Designing a nanobody against a heavy-metal-associated domain

Our target was a heavy-metal-associated domain-containing protein from Actinomycetes, or possibly one domain of it: MTTTSVTVQGMTCGHCVASVTEELSEIAGVRAVDVVLETGAVTITSDAPLDPADVESAVTEAGYALA

The site had two parts. A helix presented mostly small side chains from G14 to T21, then an acidic patch at E22, E23 and E26. Beside it ran a strand carrying V33 to V36.

We began with this nanobody: QVKLEESGGGSVQTGGSLRLTCAASGRIDFILRMGWFRQAPGKEREFVSGIRWSRGSSGYADSVKGRFTISRDNAKNTVDLQMNSLKPEDTAIYYCAARVLELESGHFTLRYYWGQGTQVTVSS

Here is the predicted structure of the unmutated complex.
């Protein structure tokens, strides 16, 4: 299990978090996602290290940006 | 906590049909996805079908495409799997699975839930 930590800008509500989490959960090997709404901090637990491009693509697909 | 309860399993002959239902209950903040996996004796659990909750898009394993149809009821928090043209190789325990986003103490946490399974047996 590997942990990836990123900050996502612009998440202001539960629906925002749901959109980002849905896209992140579709990345192969993702097992858990935790989001602190107040700060935008996202912690992703996965079977193997994630490709940073996959994480950025998931966040962008949801309509948001990495900090 | 979320609970998933499956129903609709049983025995049918080859070519028959069954409809499985999975109901999610308990504290449900945001369902992201629900679906079905199956495990035949001596085999690993495999994906069967899933539906994204917000988008409504569905996916199927190649082995069931054209025979199985997944649908959801947002108001009841249920998914159904209509299984047609059943074959002996579809015999397995069918498990409902859900991805749920839960809010607790300022954290949104993705949780995965599984049902206890329902047996489907297809005889020749």

Nothing here came from a binding measurement; every structure and outcome was predicted. Each trial was built on the best design so far, the reference, and compared with it.

The first trial was F30I, in CDR1, where the phenylalanine lay against target G14, H15 and A18. Predicted binding was impaired, and the change was dropped. The isoleucine could not be placed reliably, but perhaps a flat ring covered this shallow surface better than a branched chain.

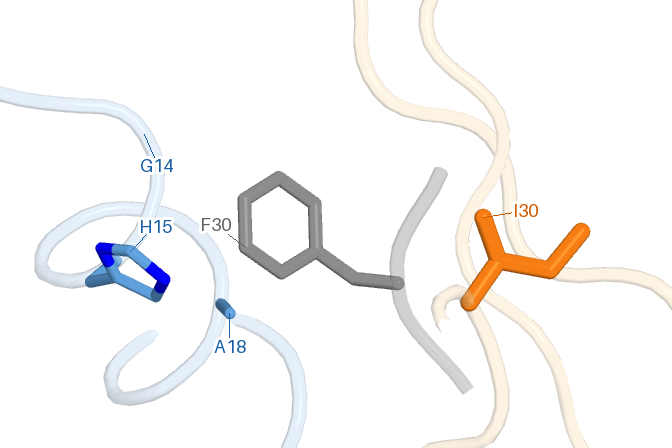
F30I beside target G14, H15 and A18, with the old side chain gray, the new one orange and target residues blue. Only one of the repeated predictions is pictured each time, with dashes for its possible hydrogen bonds; only those that persist from model to model count as bonds in the text.

The second trial paired F30Y with F108Y. Binder F30 rested on the helix, while F108, in CDR3, touched target G14, V17 and L37 and made a backbone hydrogen bond with V35. The pair seemed to help predicted binding greatly, and this design became the reference. Both tyrosines kept the old contacts, which left the gain unexplained, and neither could be credited alone.

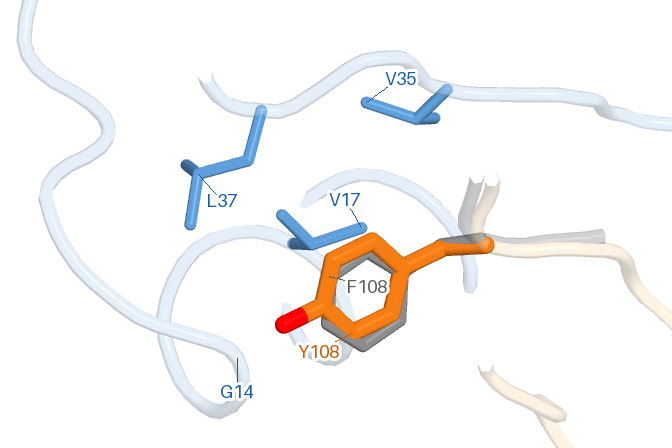
F108Y beside target G14, V17, V35 and L37.

Next came R99K, in CDR3. The arginine hydrogen-bonded to target S25 and formed a salt bridge with E26. Carrying R99K, the nanobody was predicted to bind about as well as the reference, so arginine stayed. Lysine made both interactions and leaned on S25, suggesting that either long, positive side chain could serve.

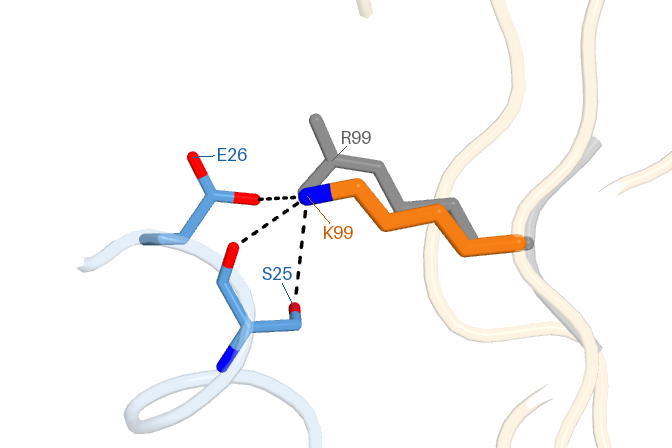
R99K beside target S25 and E26.

Trial four combined H107M and Y108M. The histidine hydrogen-bonded to target D34 and touched V36, while the tyrosine sat among G14, V17 and L37. Modelled binding was severely impaired, and both changes were discarded. Neither methionine had a dependable position. Exchanging rigid rings for flexible chains may have loosened the loop, though the two effects could not be separated.

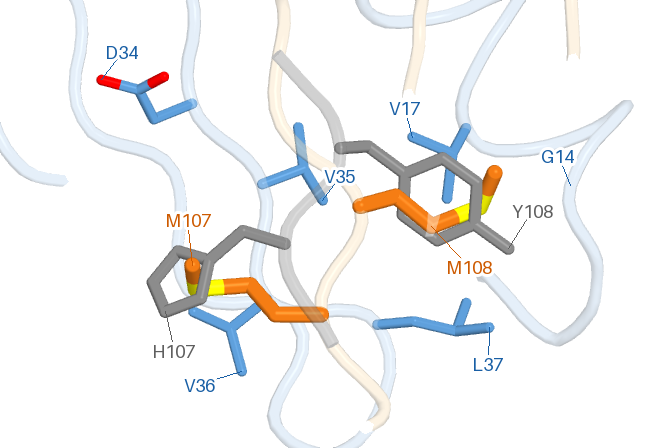
H107M and Y108M beside target G14, V17, D34, V35, V36 and L37.

Trial five, R99S, replaced the arginine that held target S25 and E26. It seemed to hurt predicted binding badly, and the reference stood. Serine made no lasting contact, presumably being too short and lacking the charge. Binder R52 gained a salt bridge to target E26, but binder L110 lost its packing against target V33.

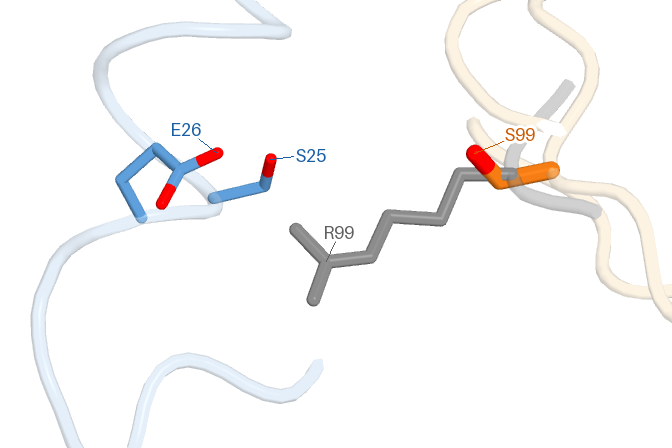
R99S beside target S25 and E26.

Trial six joined Y108F, at the ring touching target G14, V17 and L37, with L110R. That CDR3 leucine lay against target T21 and V33 and paired with the V33 backbone. With both changes, the nanobody was expected to bind far more weakly than the reference, and neither was kept. The placement of both residues was uncertain. Since phenylalanine had fitted in the starting design, the likelier culprit was a charge in leucine's largely nonpolar seat, though this was not isolated.

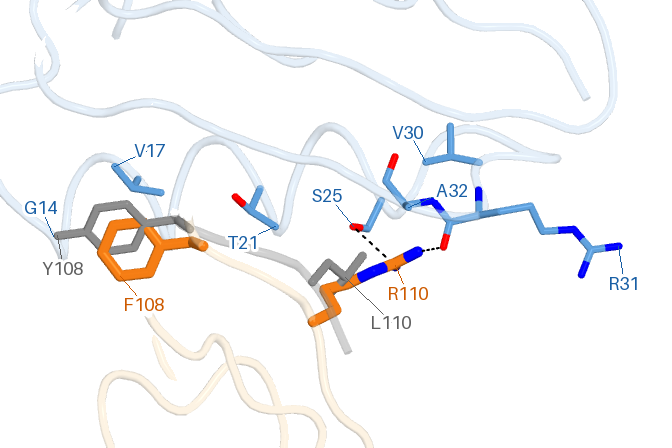
Y108F and L110R beside target G14, V17, T21, S25, V30, R31 and A32.

Trial seven was R33K, at a CDR1 arginine that formed a salt bridge with target E26. Predicted binding was improved, and K33 entered the reference. Lysine made the same bridge, so the contacts offered no explanation; its smaller charged tip may have fitted more easily where binder R99 also reached.

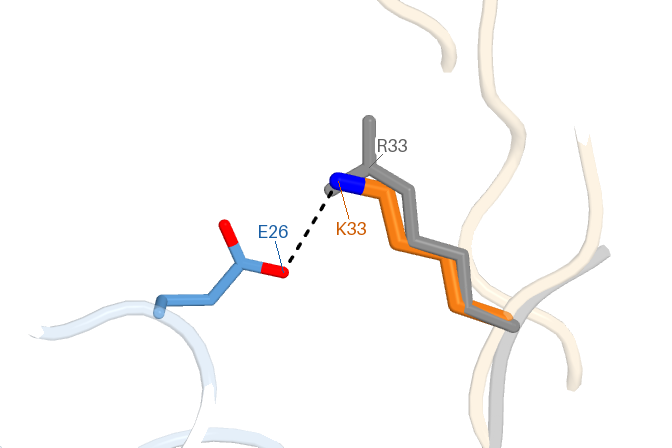
R33K beside target E26.

Trial eight, R55H, altered a CDR2 arginine that bridged to target E23 and E61. The change seemed not to matter for predicted binding and was not adopted. Histidine held no regular contact, while binder S54 gained a hydrogen bond to target E22. Those bridges were perhaps worth little, or the new bond offset their loss.

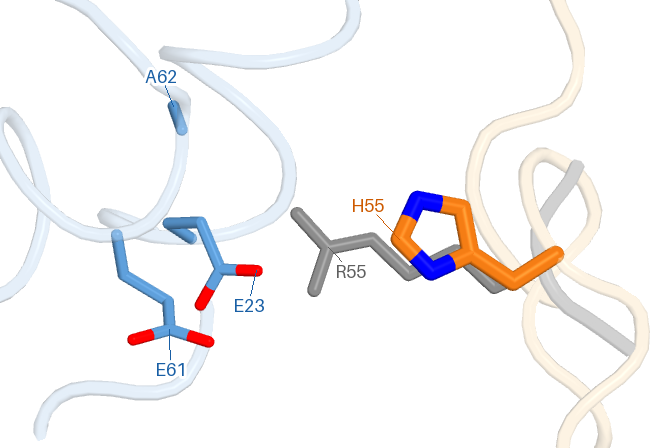
R55H beside target E23, E61 and A62.

Trial nine was L110V, at the leucine resting on target T21 and V33. Carrying valine, the nanobody was predicted to be a weaker binder than the reference, so leucine remained. Valine kept the same partners and backbone bond, but binder R99 now touched target S25 without its side-chain hydrogen bond. The shorter valine probably filled the space less well.

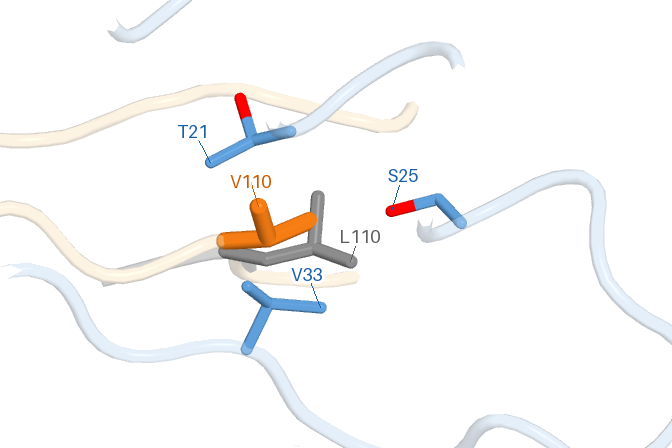
L110V beside target T21, S25 and V33.

Trial ten, R99Q, returned to the arginine bonded to target S25 and E26. Computed binding was sharply impaired, and the change was rejected. Glutamine only grazed S25. Given that lysine had been tolerated, hydrogen-bonding ability without a positive charge appeared insufficient.

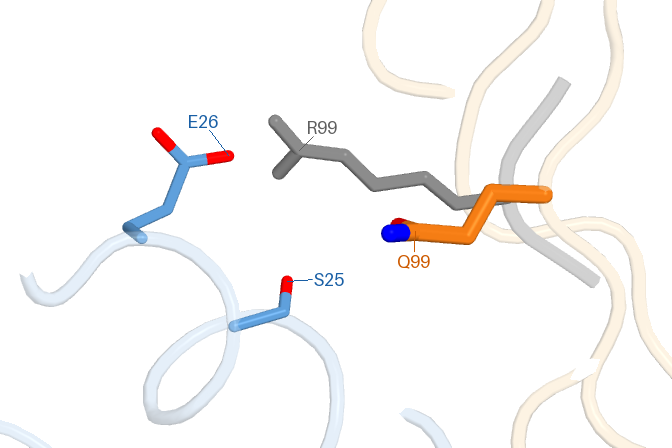
R99Q beside target S25 and E26.

Trial eleven was Y112S, at a CDR3 tyrosine that brushed target S25, V30 and R31. It seemed to hurt modelled binding greatly, and tyrosine stayed. Serine had no persistent contact. Binder R99 also lost bonds to target S25 and E26, and binder L110 its packing on target V33. The ring may have been bracing its neighbours.

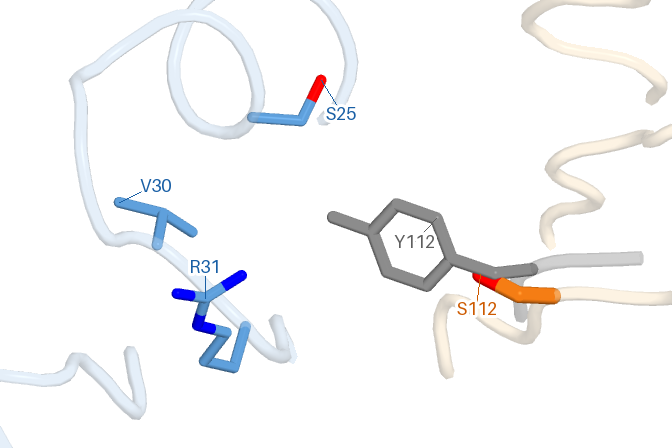
Y112S beside target S25, V30 and R31.

Trial twelve, K33H, replaced the lysine paired with target E26. With histidine, the nanobody was expected to bind much more weakly than the reference, which kept K33. Histidine scarcely reached E26, and new contacts from binder S54 and R55 to target E22 and E61 did not compensate. Being shorter and mostly neutral, it probably could not sustain the salt bridge.

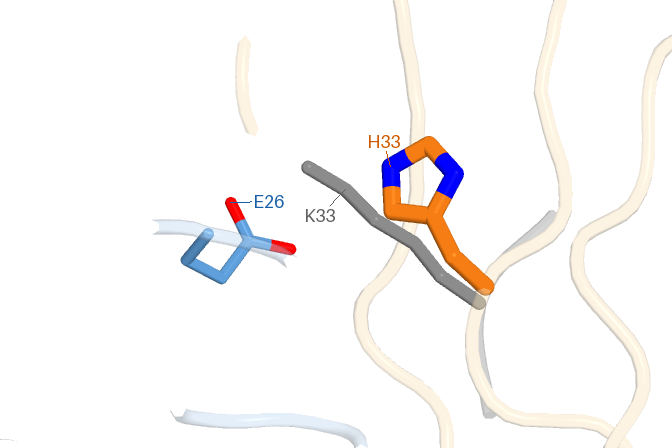
K33H beside target E26.

Trial thirteen was Y112E, at the tyrosine skimming target S25, V30 and R31. Predicted binding was heavily impaired, and the change was set aside. Glutamate found no stable partner, and binder R99 again lost its bridge to target E26. That supported a bracing role for the ring, and the negative charge may also have competed for R99.

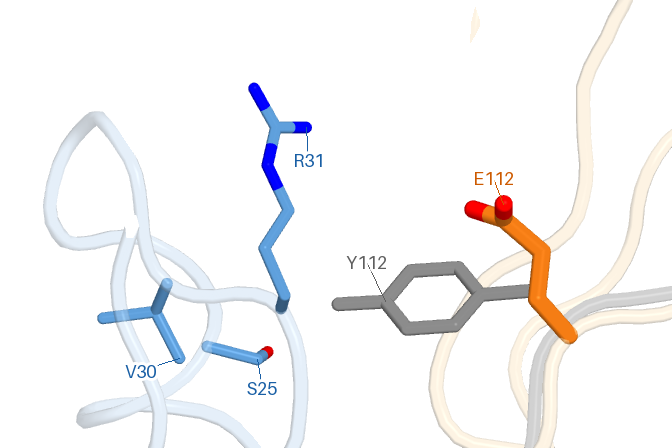
Y112E beside target S25, V30 and R31.

Trial fourteen, L103E, concerned a CDR3 leucine with no consistent target contact. The change seemed to help predicted binding, and E103 joined the reference. Glutamate also stayed clear of the target, but binder G106 gained a backbone hydrogen bond with target L37, while binder H107 let go of target D34. The benefit was probably indirect, through a shift in the loop.

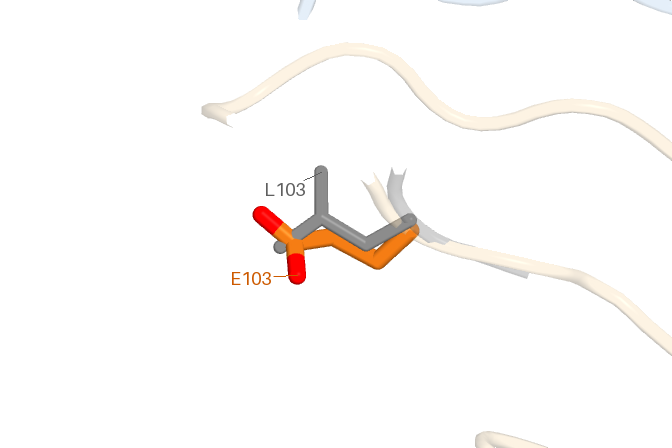
L103E, with no target residue near enough to be drawn.

Trial fifteen combined R55H and L101N. The arginine bridged to target E23, and the CDR3 leucine covered V17, A18 and T21. Carrying both, the nanobody was predicted to be a far weaker binder than the reference, and the pair was dropped. Histidine lost the bridge and asparagine touched only T21, although binder S54 gained a bond to target E22. As R55H alone had been neutral earlier, lost hydrophobic packing at binder position 101 was the likely cause.

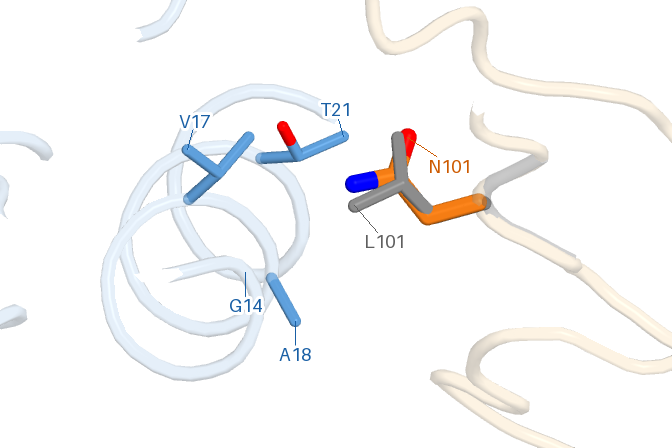
L101N beside target G14, V17, A18 and T21.

Trial sixteen was L110A, at the leucine seated on target T21 and V33. Modelled binding was greatly impaired, and leucine was retained. Alanine kept only the backbone bond to V33. Binder L32 also came away from target E22, and binder R99 from the backbone of target S25. From leucine to valine to alanine, the penalty seemed to grow as bulk was removed.

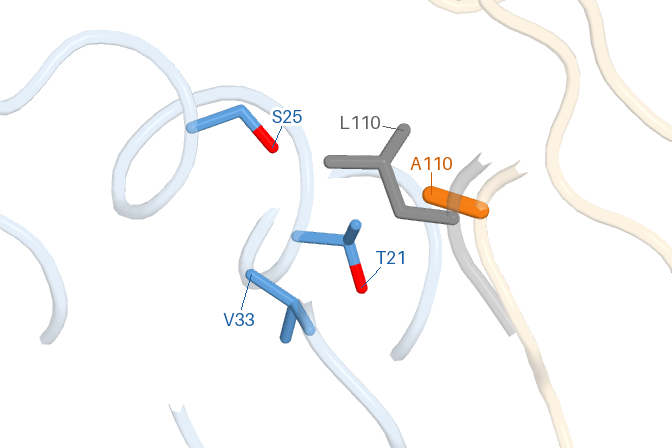
L110A beside target T21, S25 and V33.

Trial seventeen, R99Y, put a ring where arginine engaged target S25 and E26. It seemed to hurt computed binding severely and was not kept. Tyrosine made only glancing contact with S25, and new bonds from binder K33 and R55 to target S25 and E61 did not rescue it. Size was apparently no substitute for charge.

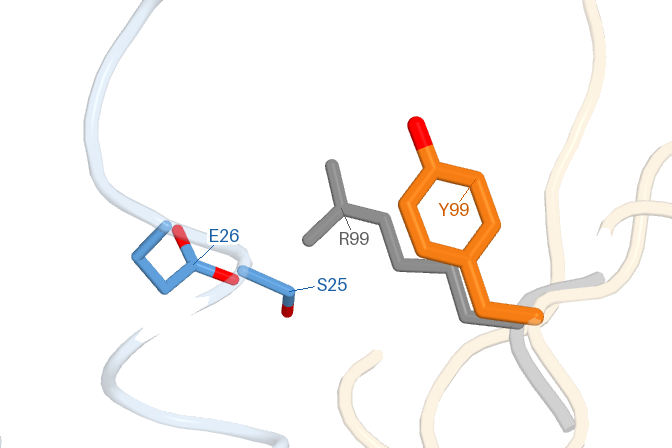
R99Y beside target S25 and E26.

Trial eighteen was Y108N, at the tyrosine that touched target G14, V17 and L37 and paired with the V35 backbone. With asparagine, the nanobody was expected to bind far more weakly than the reference, which stood. Its position could not be established, but a small polar group would probably leave that nonpolar patch uncovered.

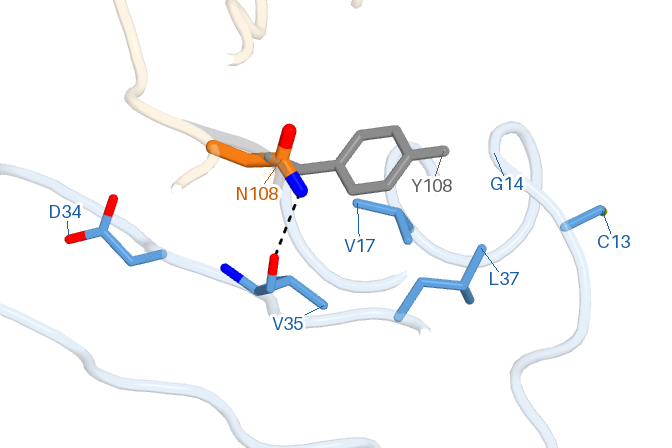
Y108N beside target C13, G14, V17, D34, V35 and L37.

The best design therefore carried F30Y, R33K, L103E and F108Y. Its interface was modelled with confidence, and it was predicted to bind far better than the start: QVKLEESGGGSVQTGGSLRLTCAASGRIDYILKMGWFRQAPGKEREFVSGIRWSRGSSGYADSVKGRFTISRDNAKNTVDLQMNSLKPEDTAIYYCAARVLEEESGHYTLRYYWGQGTQVTVSS

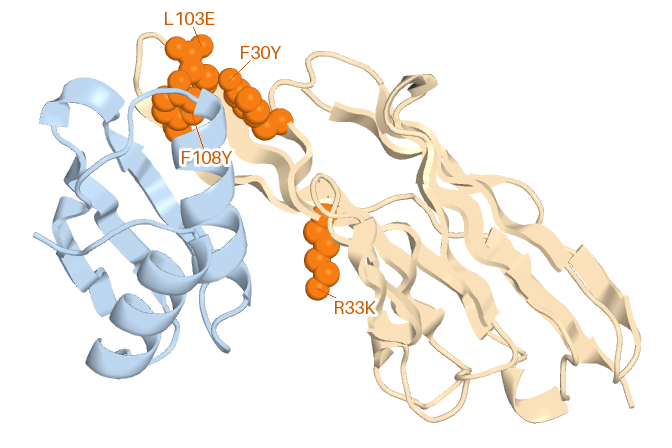
The final complex, with the target pale blue, the binder pale orange and the side chains that differ from the start as orange spheres.

So what did this target want? Over its nonpolar surface, the predictions favored aromatic rings at binder positions 30 and 108, best as a pair of tyrosines, and leucines at 101 and 110. Facing target E26, they favored long, positive side chains: lysine at binder position 33, and arginine or lysine at 99. The charge at 55 appeared dispensable.

They also favored CDR3 backbone pairing with target V33, V35 and L37, along with two binder residues that seemed to work largely indirectly, glutamate at 103 and tyrosine at 112. The things to avoid were removing the charge at 33 or 99, shrinking 110, making 101 polar, and giving up the rings at 30, 108 or 112.